# A helical minibinder on the strands of PhnG

The surface this binder covers on PhnG, a protein of the bacterial phosphonate C-P lyase system, is mostly β-strand, with a short stretch of helix alongside. It mixes small hydroxyl-bearing side chains with hydrophobic and charged ones. The 82-residue binder meets it with its second and third helices.

Target sequence: MKREDINDLAQIVSLEKLEKLYKKIDEKYKVKVLTSPTEQTLLVPVKDPISGGEFYAGEVLVTSTIVQVEDVKGWSMVMDTNEKLSLYTAVLDACFEANILKNEIKSLLKEAKKSIEDKRKKLNRKVNSTRVSFDLM

Starting binder: HHYSDKAFEAIKKELESILEEFRELAKEKKSKGESLSDLIKELMRAIFSIIARAVIKGLSAEQIWKLIDMGVDVIEELEQAQ

In silico complex, binder last:
């Protein structure tokens, strides 16, 4: 698991679990909010394959935060207007880099990732259950 | 890649220009005895707009963190001036 994975994986964790971990961090370590949770609409650029020109095909709502845990900065950019998710994700990002509760963060995010993957496998197994196969590699 | 570095320099130059504009606006507001709190909030939005563009253009994590640090430094500067 790399630091770059924190922003993606934290968004699939229940907010309740993230809040519990955040409170544990905030209780023991110095957490400073450098930019409050900031909502914005981003324009999605799309390149026209025929003309080669760019145009905007849509809008995405995001919430972004920058924090500092002890002396280490963390940031987030999460989907939708979710200030708590943005704050908690930025704190986890900083802690992951600072090696603060890193194993607990990894465990939480791996559990969430495995849950999504297991859900996908059950869906694929249902589709594939009508096929006879053995000696497959 | 050379392409990624060229895009970074362009975005960095744009951020530098934006940061200098906010410094000048802060000097003007301070000379009038006005609060900087709304200006700092606008600066946060401008910084995140630049960071979002850097992400979309596929800049490296190192390049993005440099832009973040530049923006935060000016936020802290304006907060101290308040």
């Amino acid at each position: 698991m790399k630091r770059e994975d924190i922003n993606d994986l934290a968004q699939i964790v229940s907010l309740e679990k993230l809040e519990k971990l955040y409170k544990k961090i905030d209780e023991k370590y110095k957490v400073k909010v450098l930019t409050s949770p900031t909502e914005q609409t981003l324009l999605v650029p799309v390149k026209d394959p025929i003309s080669g020109g760019e145009f905007y095909a849509g809008e995405v709502l995001v919430t972004s935060t920058i924090v500092q845990v002890e002396d280490v900065k963390g940031w987030s950019m999460v989907m939708d207007t979710n200030e708590k998710l943005s704050l908690y994700t930025a704190v986890l990002d900083a802690c992951f880099e600072a090696n603060i509760l890193k194993n607990e963060i990894k465990s939480l995010l791996k559990e969430a990732k495995k849950s999504i993957e297991d859900k996908r496998k059950k869906l694929n197994r249902k589709v594939n259950s009508t096929r006879v196969s053995f000696d497959l590699m | 890649h050379h392409y990624s570095d060229k895009a970074f320099e362009a975005i960095k130059k744009e951020l530098e220009s934006i940061l200098e504009e906010f410094r000048e606006l802060a000097k003007e507001k301070k000379s009038k005895g006005e609060s900087l709190s709304d200006l700092i909030k606008e600066l946060m939005r401008a910084i995140f707009s630049i960071i979002a563009r850097a992400v979309i253009k596929g800049l490296s994590a190192e390049q993005i963190w440099k832009l973040i640090d530049m923006g935060v430094d000016v936020i802290e500067e304006l907060e101290q001036a308040q």

All structures and binding changes here are computed, and none is confirmed by measurement. Each mutant carries one replacement and is compared with the reference, the best design up to that point.

## Helix 2 against the strands

F48N replaces a helix 2 phenylalanine that rests on the target's Thr35, Thr38, Ser64, Thr65 and Ile66. In the computational screen, it is predicted to leave binding about unchanged, so the starting design remains the reference. The asparagine hydrogen-bonds to both Thr35 and Thr38, and its backbone to target Gln40. These bonds may offset the lost packing on Thr65 and Ile66.

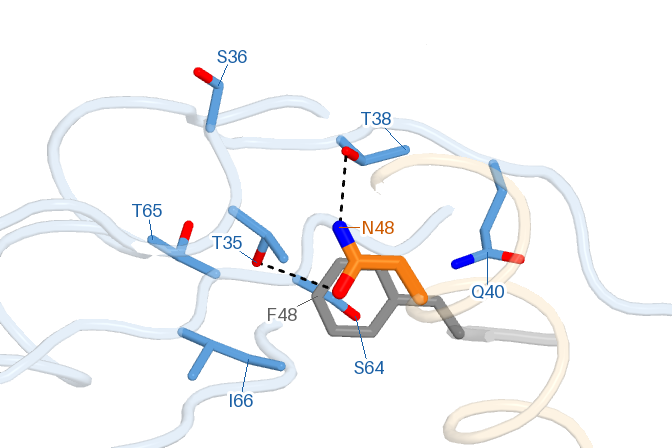
F48N near target Thr35, Thr38, Ser64 and Ile66, with the old side chain gray, the new one orange and target residues blue. Only one of the repeated predictions is pictured each time, with dashes for its possible hydrogen bonds; a bond that most other predictions lack is treated as absent in the text.

A52I enlarges an alanine, one helical turn along, that contacts target Leu42 and Met77. It appears in the models to compromise binding. No reliable bound arrangement emerges, though a branched side chain may simply be too large here.

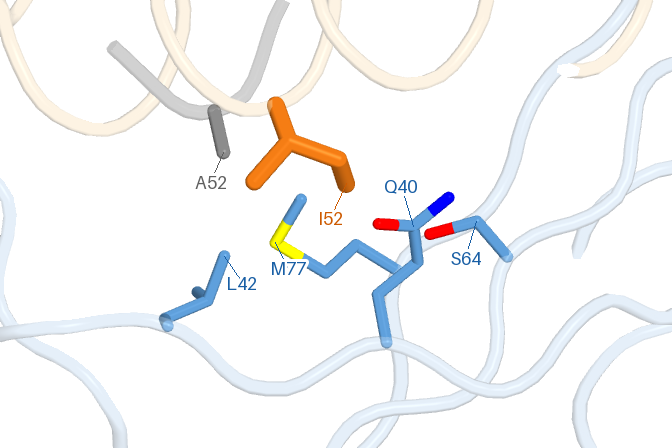
A52I beside target Leu42 and Met77.

A52P puts proline at the same contact with Leu42 and Met77. This mutant is predicted to underperform the reference. Its placement is also uncertain. Proline lacks the amide hydrogen a helix needs, so distortion of helix 2 is plausible, and Ala52 stays.

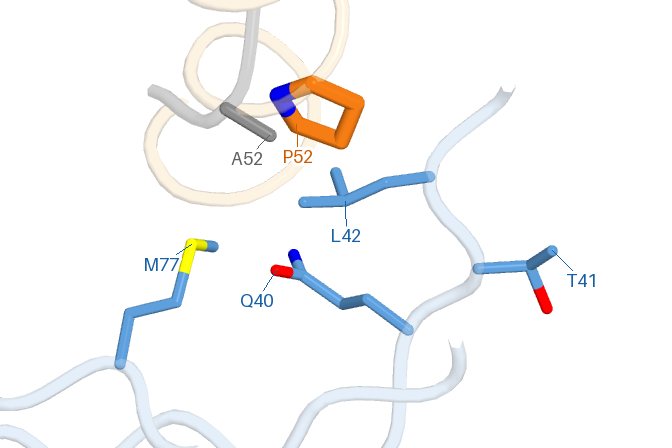
A52P with target Gln40, Leu42 and Met77.

## Helix 3, the preceding loop and the central patch

W65M exchanges a helix 3 tryptophan lying against target Arg3, Lys73, Gly74 and Trp75. The mutant is expected to be far better able to bind, and it becomes the reference. Methionine keeps only the Arg3 and Lys73 contacts. Elsewhere, binder Ser49 gains a hydrogen bond to target Gln40, binder Ala61 reaches target Glu4, and binder Ile64 settles on target Trp75. The binder's Ala52 and Ile56 ease away from Leu42 and Pro45, respectively. A slimmer, flexible side chain probably lets the helices seat differently.

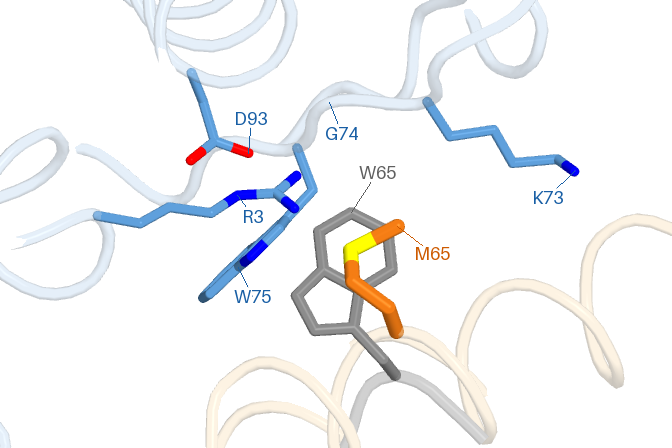
W65M among target Arg3, Lys73, Gly74 and Trp75.

S60V alters a loop serine that only grazes target Glu4. Predicted affinity decreases as a result. Valine makes equally little contact, so the interface offers no explanation. Serine may better suit the turn into helix 3.

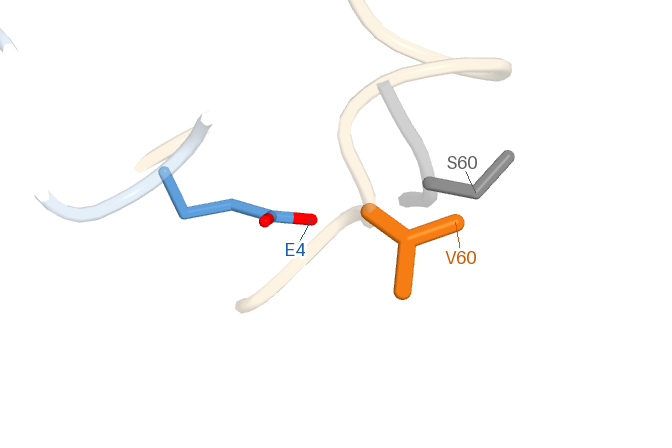
S60V near target Glu4.

F48L removes the aromatic ring from the target patch of Thr35, Thr38, Ser64, Thr65 and Ile66, which now includes Met77. The screen predicts much weaker binding. The complex cannot be modelled with confidence, but leucine may be too small to span this patch.

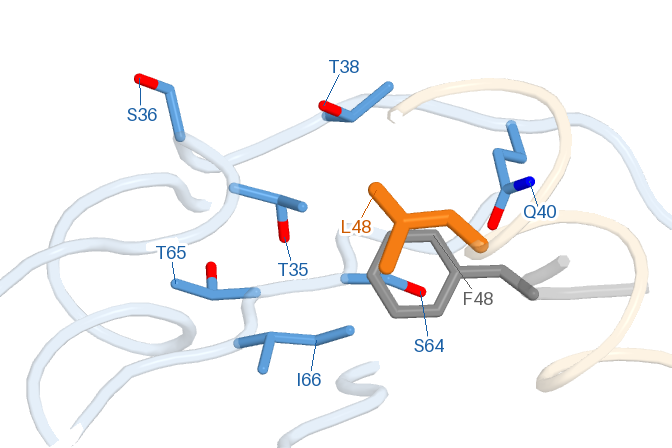
F48L facing target Thr35, Thr38, Ser64 and Ile66.

D69E lengthens a helix 3 aspartate that forms a salt bridge with target Lys73. In the models, it appears to impair binding. Glutamate preserves the bridge and adds packing on the lysine, so the contacts do not account for the loss. Holding a more flexible side chain in place may cost more.

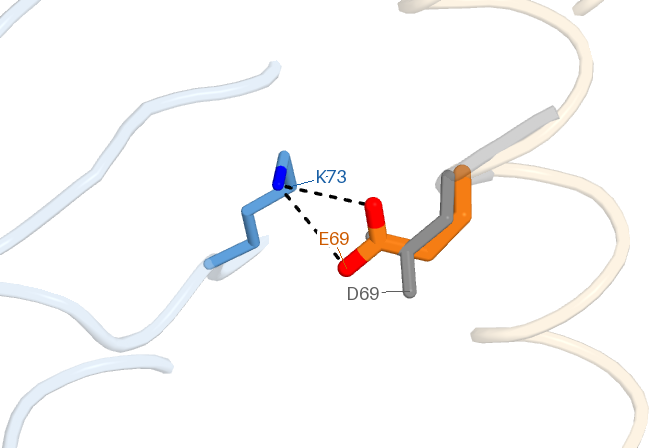
D69E opposite target Lys73.

A61Y changes an alanine early in helix 3 that touches target Glu4 and hydrogen-bonds to it through the backbone. The mutant is computed to fall below the reference. Tyrosine contacts target Arg3, Glu4 and Trp75 and hydrogen-bonds to Trp75 and Asp93. However, the backbone bond to Glu4 disappears, as does a bond from binder Arg45 to the backbone of target Glu39. Accommodating the ring may shift the binder enough to outweigh its new contacts.

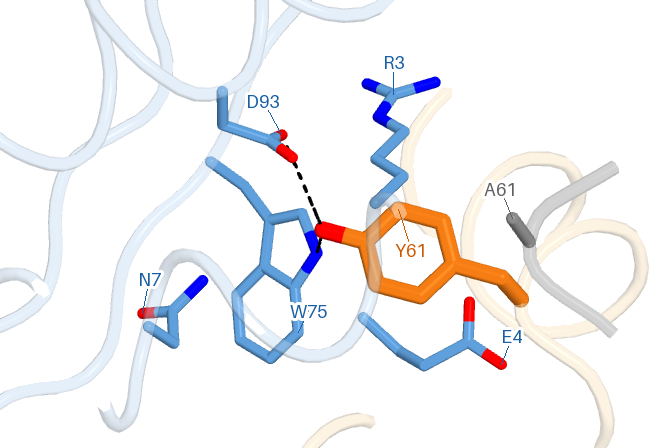
A61Y with target Arg3, Glu4, Trp75 and Asp93.

## Around the target's Gln40 and Glu4

S49Y replaces the helix 2 serine that hydrogen-bonds to target Gln40. This mutant is expected to be much less able to bind. Tyrosine only brushes Gln40 and Leu42, the hydrogen bond is gone, and binder Arg45 no longer packs on Gln40. The ring probably carries the hydroxyl too far out to do the serine's job.

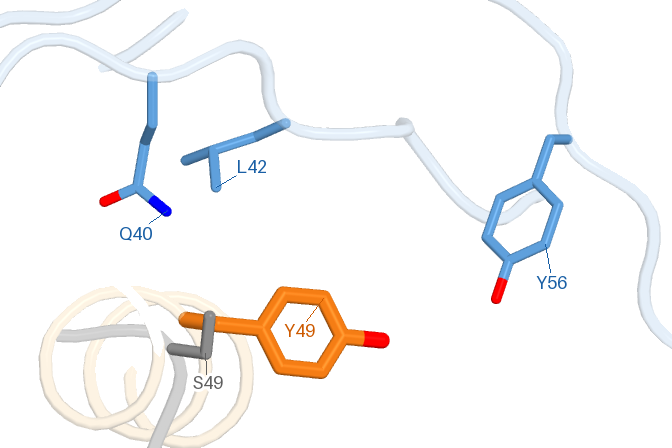
S49Y near target Gln40 and Leu42.

A61P returns to the alanine whose backbone bonds to target Glu4. With this replacement, computed affinity falls. Proline still touches Glu4 but has no amide hydrogen to donate. As with tyrosine, loss of the hydrogen bond is a likely contributor.

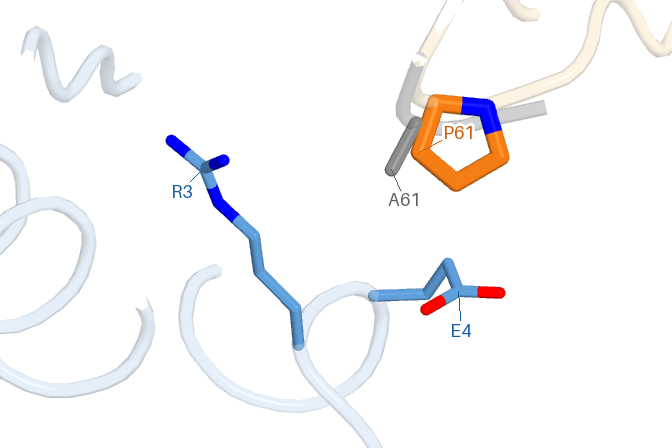
A61P beside target Arg3 and Glu4.

F48Y adds a hydroxyl to the ring covering the target patch around Thr38, Ser64 and Ile66. The screen predicts a large loss of binding. Tyrosine hydrogen-bonds to target Thr35 but gives up Thr65 and Met77. Although binder Ala52 regains target Leu42, both Arg45 and Ser49 of the binder lose their bonds to Gln40. Making room for the hydroxyl seems to move helix 2 out of position.

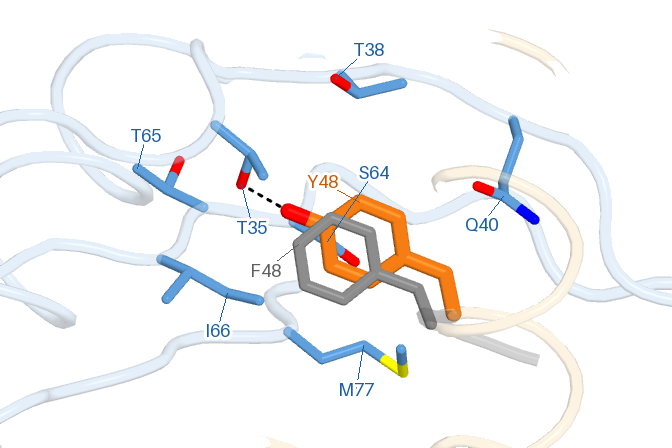
F48Y among target Thr35, Thr38, Gln40, Ile66 and Met77.

F48Q offers the same patch a flexible amide in place of the ring. Modelled binding appears severely compromised. No dependable structure of the complex is obtained. Glutamine presumably cannot reproduce the ring's broad packing, and the reference still carries W65M alone.

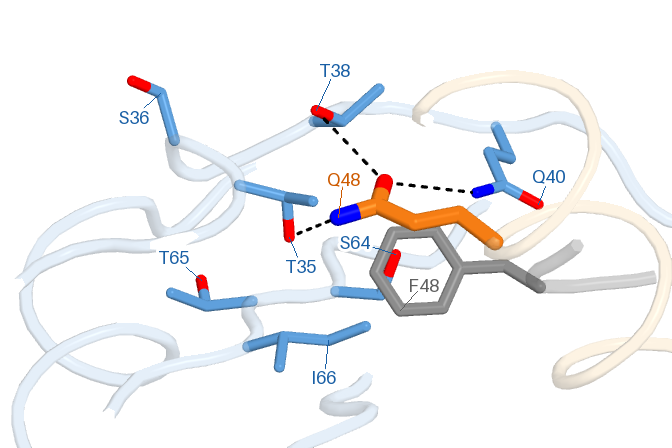
F48Q facing target Thr35, Thr38, Ser64 and Ile66.

## The flanks and centre of the interface

M44E places a charge on helix 2 where methionine leans on target Thr35. The mutant is predicted to outperform the reference and takes its place, now carrying W65M+M44E. Glutamate also packs on Thr35, and the only added contact is a distant one, between binder Ala61 and target Arg3. This explains little, although a polar side chain may be more comfortable at what is probably a partly exposed edge.

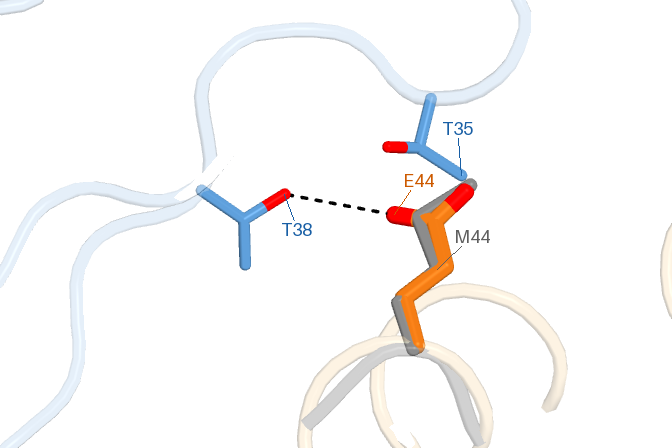
M44E next to target Thr35 and Thr38.

I56L swaps a helix 2 isoleucine, now in marginal contact with target Pro45, for its isomer. The mutant is expected to bind about as well and is not carried forward. Leucine is just as loosely engaged, which suggests that the position contributes little.

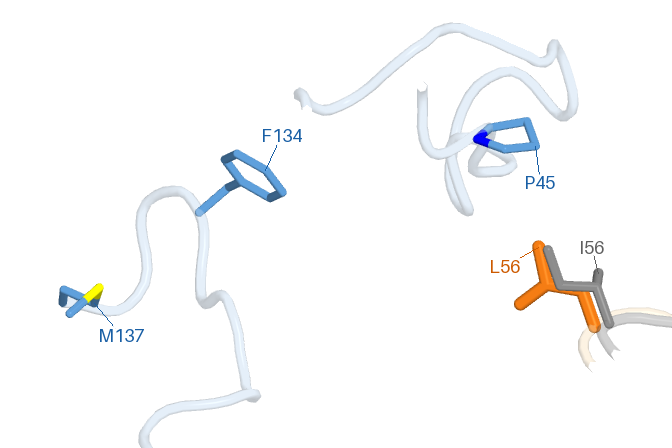
I56L near target Pro45, Phe134 and Met137.

F48N is now made in the W65M+M44E background, where the ring contacts target Thr38, Ser64, Thr65, Ile66 and Met77. Predicted affinity drops sharply. Asparagine hydrogen-bonds to Thr35 and, through its backbone, to Gln40, but packs only on Ser64. Binder Arg45 and Ser49 both lose their bonds to Gln40. The same replacement was neutral in the starting design, which had neither bond to lose, so the ring may matter more in the binder's present seating. A replacement's effect depends on its background.

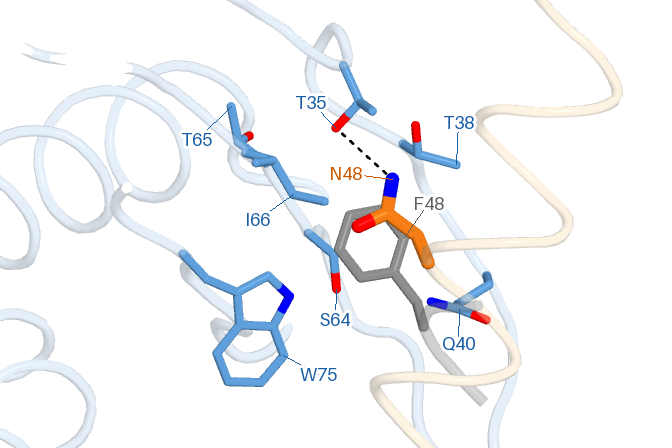
F48N with target Thr35, Thr38, Gln40, Ser64 and Ile66.

A61S adds a hydroxyl to the alanine that now touches target Arg3 as well as bonding to Glu4. The screen predicts essentially unchanged binding, and alanine is retained. Serine loses the Arg3 contact but packs on Glu4 and hydrogen-bonds to it. Taken with tyrosine and proline, this suggests that the site suits a small residue able to bond to Glu4.

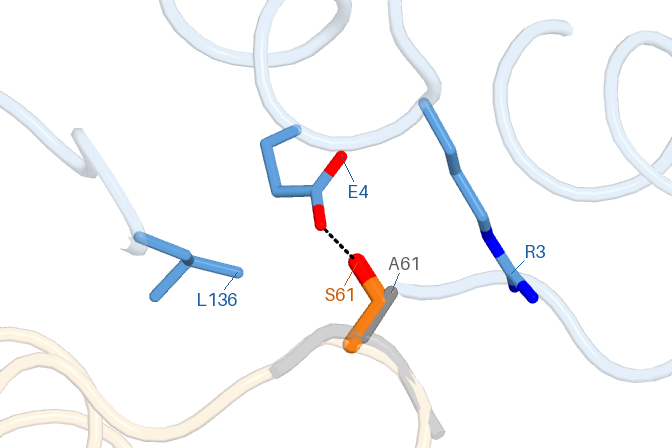
A61S beside target Arg3 and Glu4.

## Around the target's Trp75 and Ile66

I51A shortens a helix 2 isoleucine that lies on target Trp75. In the models, it appears to weaken binding greatly. Alanine still touches the indole, while binder Phe48 trades target Met77 for Trp75 and binder Arg45 shifts its packing from Gln40 to Thr38. The neighbours seem to rearrange around a gap that a methyl group cannot fill.

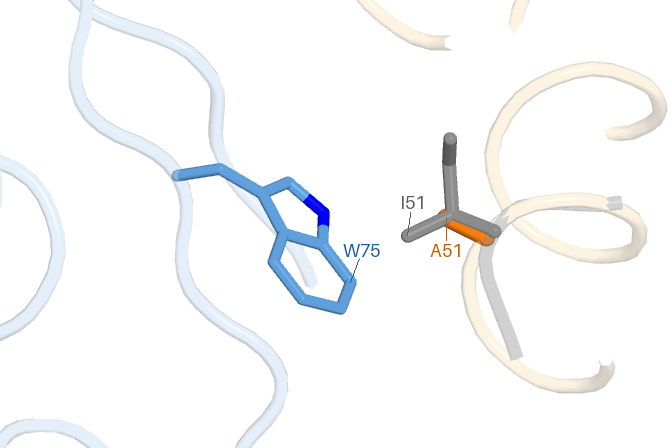
I51A against target Trp75.

I64F enlarges the helix 3 isoleucine that also contacts target Trp75. The mutant is computed to fall far short of the reference. Its binding geometry is uncertain, but a rigid ring may crowd either the indole or the binder's own helices.

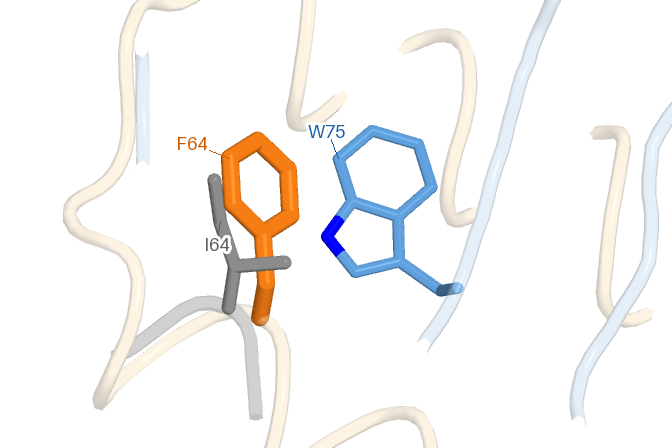
I64F against target Trp75.

V72L extends a helix 3 valine that meets target Leu34, Ile66 and Lys73. This mutant is expected to be less able to bind. Leucine has the same partners, so the contacts give no clear reason. The more compact valine may fit them better.

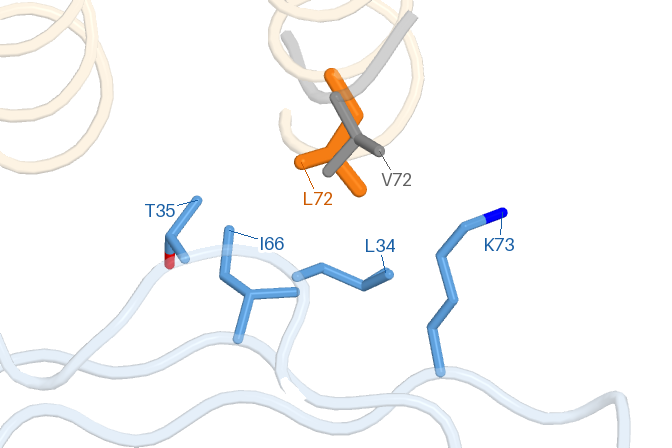
V72L among target Leu34, Ile66 and Lys73.

## What the PhnG surface asks of a binder

The best design overall is W65M+M44E, with a confidently modelled interface and predicted binding far better than at the start.

Final binder: HHYSDKAFEAIKKELESILEEFRELAKEKKSKGESLSDLIKELERAIFSIIARAVIKGLSAEQIMKLIDMGVDVIEELEQAQ

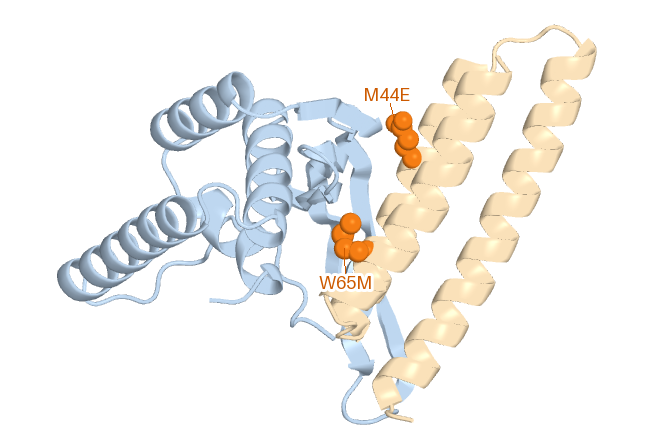
The final complex, with the target pale blue, the binder pale orange and the side chains changed by W65M+M44E as orange spheres.

The predictions favor a closely fitted hydrophobic centre. Binder Phe48 spans target Thr38, Ser64, Thr65, Ile66 and Met77, and once Met65 is present, every alternative tried at 48 does much worse. Target Trp75 is best met by aliphatic side chains, with the binder's Ile51 and Ile64 joined by the untested Val55 and Ile68. Alanine suits binder position 52, facing Leu42 and Met77, and valine suits 72, facing Leu34 and Ile66. At 65, flexible methionine is strongly preferred to tryptophan against target Arg3 and Lys73.

Around this centre, the models favor keeping the hydrogen bonds from the binder's Ser49 and Arg45 backbone to target Gln40. They also favor alanine or serine at 61 for target Glu4, aspartate at 69 for target Lys73, glutamate at 44 beside target Thr35, and serine at 60 in the loop. Position 56 accepts isoleucine or leucine.

The predictions argue against added bulk at 49, 52, 61, 64 and 72, proline at 52 or 61, and trimming Ile51 to alanine. On this surface, a new contact is not expected to help if making it disturbs the fit of its neighbours.